# Fitting a nanobody to an MPN domain protein

This site asks a binder to satisfy two kinds of chemistry at once. Exposed leucine, phenylalanine and tryptophan side chains offer nonpolar surface to cover, but among them lie arginines and acidic residues, which are costly to shield from water without a polar partner. The site spans helices and loops of an MPN domain-containing protein from Rhodospirillales, and the binder is a 115-residue nanobody.

Target sequence: MTAGPPIRLTRAVLGAVCAHARAALPAECCGLLLGPAGAPVLADEAVASANLAPAGGLDAFEIDTALHLALQRRARDAGRRILGLYHSHPGGLPIPSARDRAGAWDHGLVWLIVGDGGIVRAWRPGVHGFTEAAVEVDP

Starting nanobody: QVQLQESGGGLVQAGGSLRLSCAVSGITVSRLRMYWYRQAPGKQRELVAIILTSGSTLYADSAKGRFTISRDNTKNTVYLQMDNLKPEDTAVYYCNAFNSGNRYWGQGTQVTVSS

Structure prediction before any mutation:
């Protein structure tokens, strides 16, 4: 059992994240997770992003900044939050890479990582690196 | 090593202006996508403004028309000019940089707008 509260997802979100990871192969996919403001965390919407990371790295992702701004506005207007992000590791493990660890600056966001075979694990960045969170799937 | 250092925050009355600076060392600022974020007490961090490597800019609706992001390559510095400030702009402002999958944060600078 991991430390900290679990990350709850709807089945639709889990399905959408995994489908995006498959469709993007062999590239990394990425996107944003949205849900109601407040606790507990429940991701009930996944929004796919184009991966704007430059060519030359299959282990890098960058969320489309115009999409990010649009979702920031929509979430605020609807009383919702951007809860976190997801990305995939094609052919790899669903664990944070060295690049993920180096770049994790917003400790309030949750991360879903999709590994080989569609295996999804959730992570919370903190001062001492990432801590795994259990994933709970709602109907 | 890449470092970002924000400055220029402070206390200002509503309607006033401030200019924030983000001094960059360890990498040439023209090779970076540069972002300003802010976080008010008890609120989620939000994206405010972006300047791309091309020099193109994007703004959150809350900043559009009042804030201007710019870059000075000779000083290796990115700025956020904030005009017509409102109490709702009170927050810690952070600069952030992105280069080829690496992200870097500054430590933040406090902006307080009194009514």

Structures and outcomes here are all computed: each change is judged by how a predicted interface scores, and nothing is measured in a lab. Numbering runs sequentially along each chain, not by an antibody scheme, and all changes are made in the binder.

At the start, binder R33 and Y35 in CDR1 engage target E62, while binder L47 and I50 rest against the helical surface around target L69. CDR3 reaches target P54, E62 and W105.

Round 1. Y35Q scores below the starting design. The CDR1 tyrosine hydrogen-bonds to target E62 and packs against target T65. Glutamine can also form hydrogen bonds, but it is shorter and has no ring. The variant cannot be placed on the target with confidence, which suggests that the tyrosine helps anchor this version of the binder.

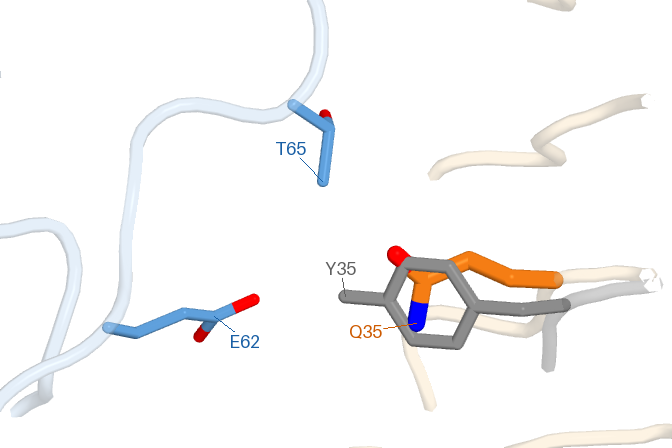
Y35Q beside target E62 and T65, with the old side chain gray, the new one orange and target residues blue. Each close-up shows one of several predicted models, with close polar atoms joined by dashes; a bond that most other predictions lack is treated as absent in the text.

Round 2. S100N leaves the score about level. This CDR3 serine only grazes target P54 and R99, and the somewhat larger asparagine does the same. With no new interaction, the starting design stays the best so far.

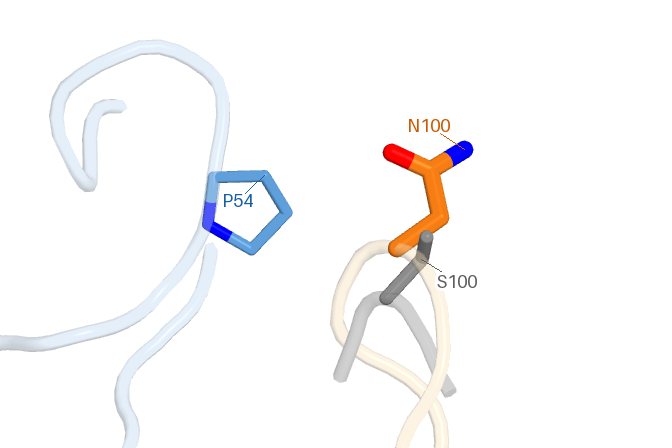
S100N near target P54.

Round 3. Y59R/S100T/R103K is a poorer predicted binder than the starting design. Binder Y59 in CDR2 and S100 are only marginally in contact, whereas binder R103 in CDR3 lies against target W105. Lysine keeps the charge but lacks the flat guanidinium group that suits an aromatic neighbor. That may matter, but with three changes and no reliable pose, the cause stays open.

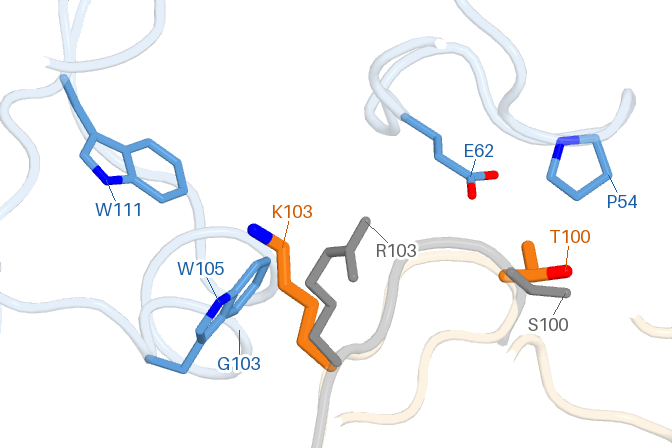
R103K and S100T laid onto the earlier design's pose, with target P54, E62, G103 and W105.

Round 4. Y59M scores about the same as the starting design and is not kept. Tyrosine and methionine both just brush target L69, so the aromatic ring appears to contribute little here.

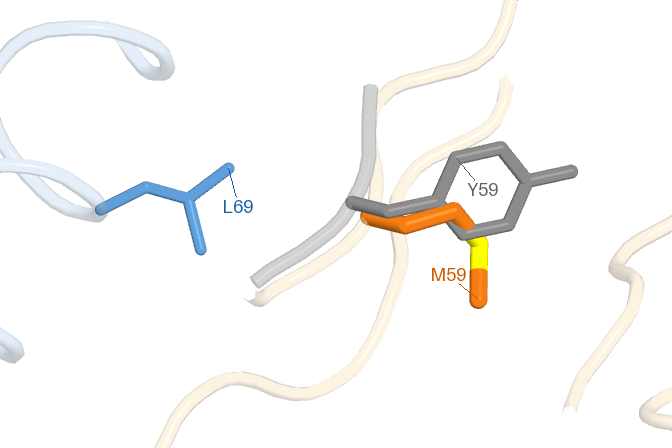
Y59M next to target L69.

Round 5. By the score, S100W is inferior to the starting design. A large indole replaces the small serine near target P54 and R99, and the predicted complex becomes uncertain. Since asparagine is tolerated here, bulk is a plausible cause.

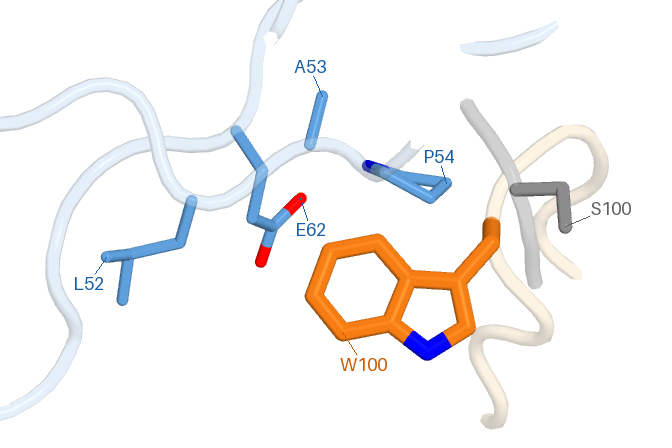
S100W with target L52, A53, P54 and E62.

Round 6. Y35Q/S100N/R103K scores far above the starting design and becomes the best design so far. Binder Q35 gives up the tyrosine's bond to target E62, but hydrogen-bonds to target T65 as well as packing on it. Binder N100 gains a backbone hydrogen bond to target R99. Binder K103 leaves target W105 to lie against target F61 and G103, bonding to the F61 backbone, an arrangement that suits lysine's long carbon chain and charged tip. Y35Q alone loses ground and S100N alone is neutral, so the changes seem to depend on one another, and none can take the credit singly.

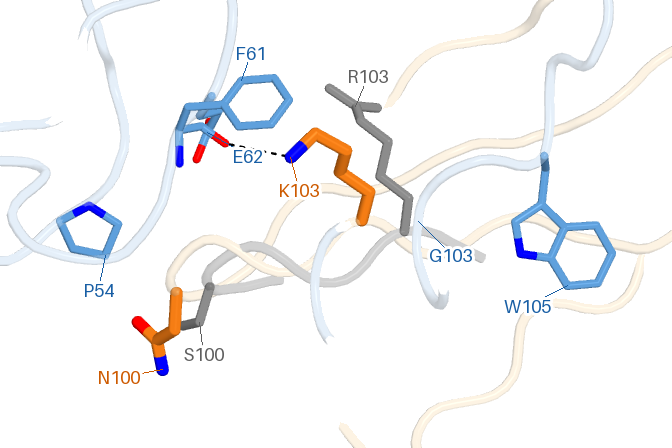
R103K and S100N among target P54, F61, E62, G103 and W105.

Round 7. G101Y/K103D is a much poorer predicted binder than the round 6 design, and it has no dependable pose. Binder G101 in CDR3 skims target A53, P54, A60, F61, E62 and R99, surroundings that may leave little room for a ring. Aspartate at binder position 103 reverses the charge and cannot donate a side-chain hydrogen bond to the target F61 backbone. Either change could be responsible.

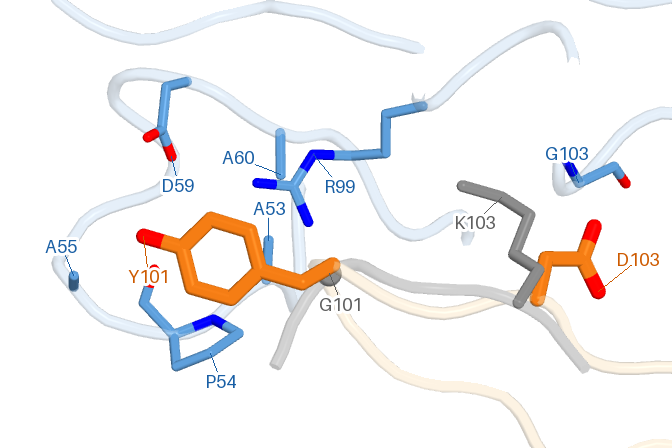
G101Y and K103D laid onto the earlier design's pose, near target P54, D59, A60, R99 and G103.

Round 8. Y59W/F98W also falls far below the round 6 design. Binder F98 in CDR3 packs against target E62 and T65, while binder Y59 hardly reaches target L69. Enlarging both rings leaves the binder's placement unresolved. Crowding at the more closely engaged position 98 is a reasonable guess, though the two changes are not separated.

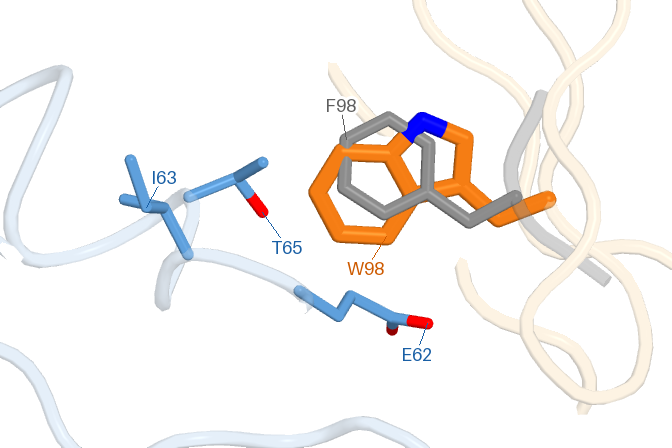
F98W beside target E62, I63 and T65.

Round 9. L52Q is superior by the score and is carried forward. The CDR2 leucine has no consistent contact with the target, and glutamine only brushes target A66. A polar group may suit this peripheral spot better, but so faint a contact does not explain the gain.

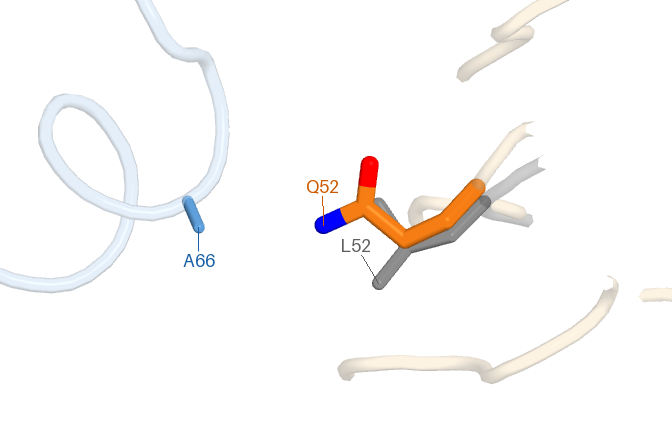
L52Q near target A66.

Round 10. R33T/N100S/G101P scores far below the round 9 design. Binder R33 forms a salt bridge with target E62 and a hydrogen bond to the target I63 backbone, and the short, neutral threonine keeps neither. Binder S100 trades the backbone bond to target R99 for a hydrogen bond and packing with target E62, and binder P101 presses against target A60 and R99. Elsewhere, binder L58 gains contact with target L69, but binder Q35 loses its hold on target T65. The new contacts apparently cannot make up for the lost ones.

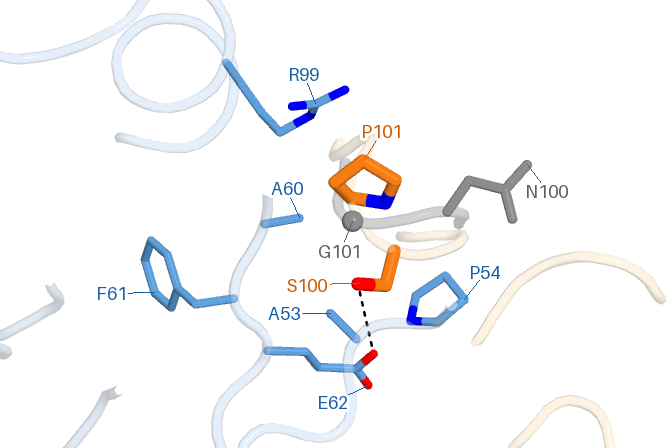
G101P and N100S with target P54, A60, F61, E62 and R99.

Round 11. F98H/N99H is a better predicted binder than the round 9 design and replaces it as the best so far. Binder H98 still packs on target E62 but no longer on T65, and binder position 99 makes no lasting contact before or after. A smaller, polar ring may sit more comfortably beside a carboxylate, or the pair may alter the shape of CDR3. The contacts do not settle which.

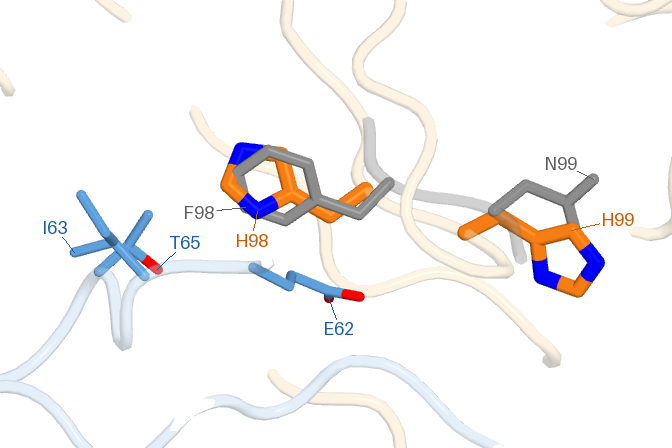
F98H and N99H near target E62, I63 and T65.

Round 12. R33I/N100D/G101P is markedly inferior by the score to the round 11 design, and no convincing complex emerges. Binder R33 packs on target L52 and pairs with target E62, and isoleucine cannot supply that charge. Binder N100, which rests on target P54 and bonds through its backbone to target R99, becomes acidic near that same glutamate, while proline stiffens the loop. Any of the three could contribute.

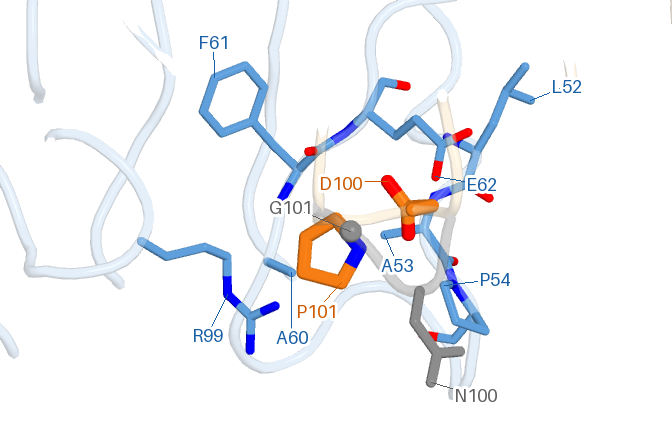
N100D and G101P laid onto the earlier design's pose, with target P54, A60, E62 and R99.

Round 13. H98W/G101A scores below the round 11 design. Binder W98 adds packing on target F61 to the contact with E62, and binder A101 skims the same residues as glycine. However, binder N100 slips off target P54, and binder K103 loses its hydrogen bond to the target F61 backbone, although it gains contact with target G103. The extra bulk seems to disturb neighboring CDR3 interactions.

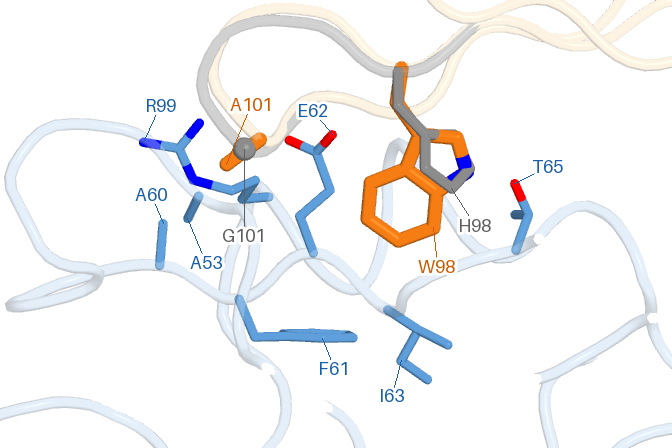
G101A and H98W with target A60, F61, E62, T65 and R99.

Round 14. G101Y on its own is a far poorer predicted binder than the round 11 design. The tyrosine packs against target P54, A60 and R99, which glycine only grazes, and binder R45 gains contact with target W105. Yet binder N100 and N102 both lose their hydrogen bonds to target R99. This single change suggests that glycine's small size or flexibility lets its neighbors bond, and that added packing is a poor substitute.

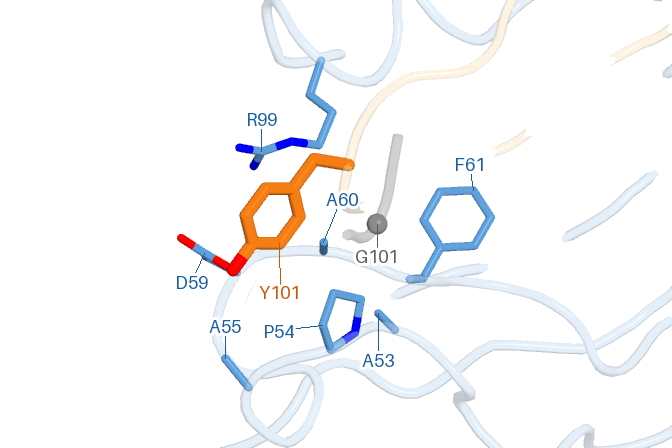
G101Y among target P54, D59, A60, F61 and R99.

Round 15. Q35Y/N100S/N102D lands far below the round 11 design. Some contacts look attractive: binder Y35 hydrogen-bonds to both target E62 and T65, binder H98 gains a bond to target E62, and binder D102 turns a hydrogen bond with target R99 into a salt bridge. Against this, binder S100 loses its grip on target P54 and R99, binder K103 stops packing on target F61, and framework residue E46 loses its salt bridge with target R76. Good local pairings may come at the expense of the overall fit.

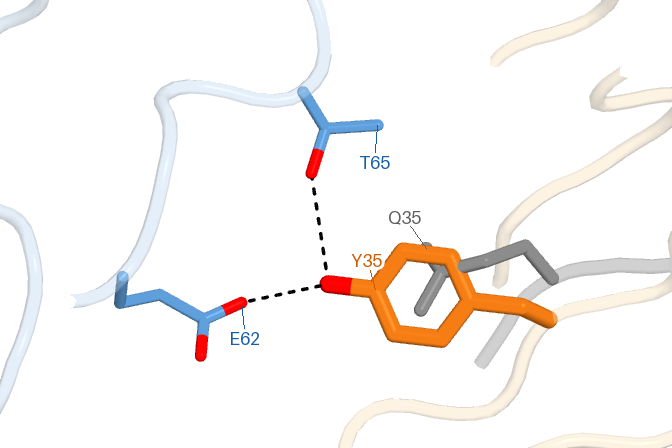
Q35Y beside target E62 and T65.

The best design overall is that of round 11. It carries Y35Q/L52Q/F98H/N99H/S100N/R103K, has a confidently predicted interface and scores far above the start.

Final nanobody: QVQLQESGGGLVQAGGSLRLSCAVSGITVSRLRMQWYRQAPGKQRELVAIIQTSGSTLYADSAKGRFTISRDNTKNTVYLQMDNLKPEDTAVYYCNAHHNGNKYWGQGTQVTVSS

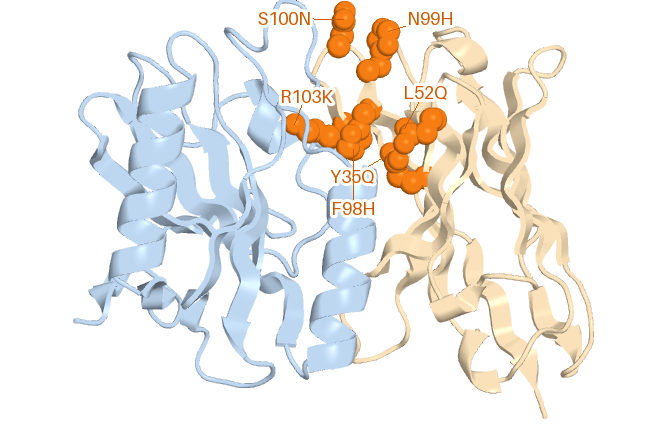
The final complex, with the target pale blue, the binder pale orange and side chains that differ from the start as orange spheres.

The predictions favor a binder that covers the target's helical patch with nonpolar side chains: binder L47 on target H68 and L69, I50 on T65 and L69, and L58 on A66. Framework contacts extend this patch, with binder E46 pairing with target R76, binder Q44 bonding to the target I82 backbone, and binder W105 meeting target G103 and W105. None of these binder positions is varied, so their importance is inferred from the models alone.

Around target E62 and T65, the favored set is a long positive side chain at binder 33, glutamine at 35 and a modest polar ring at 98, with glutamine at the peripheral position 52. In CDR3, it is asparagines at 100 and 102 bonding to target R99, glycine between them, and lysine at 103 against target F61. The glutamine at 35 succeeds only in designs that also carry N100 and K103, so the three are best kept together.

The predictions argue most directly against large aromatic residues at binder 100 and 101. Designs that lose R33, put tryptophan at 98, put proline or alanine at 101, or add aspartate to CDR3 also score lower, though always alongside other changes. A new contact here appears worthwhile only when the surrounding ones survive it.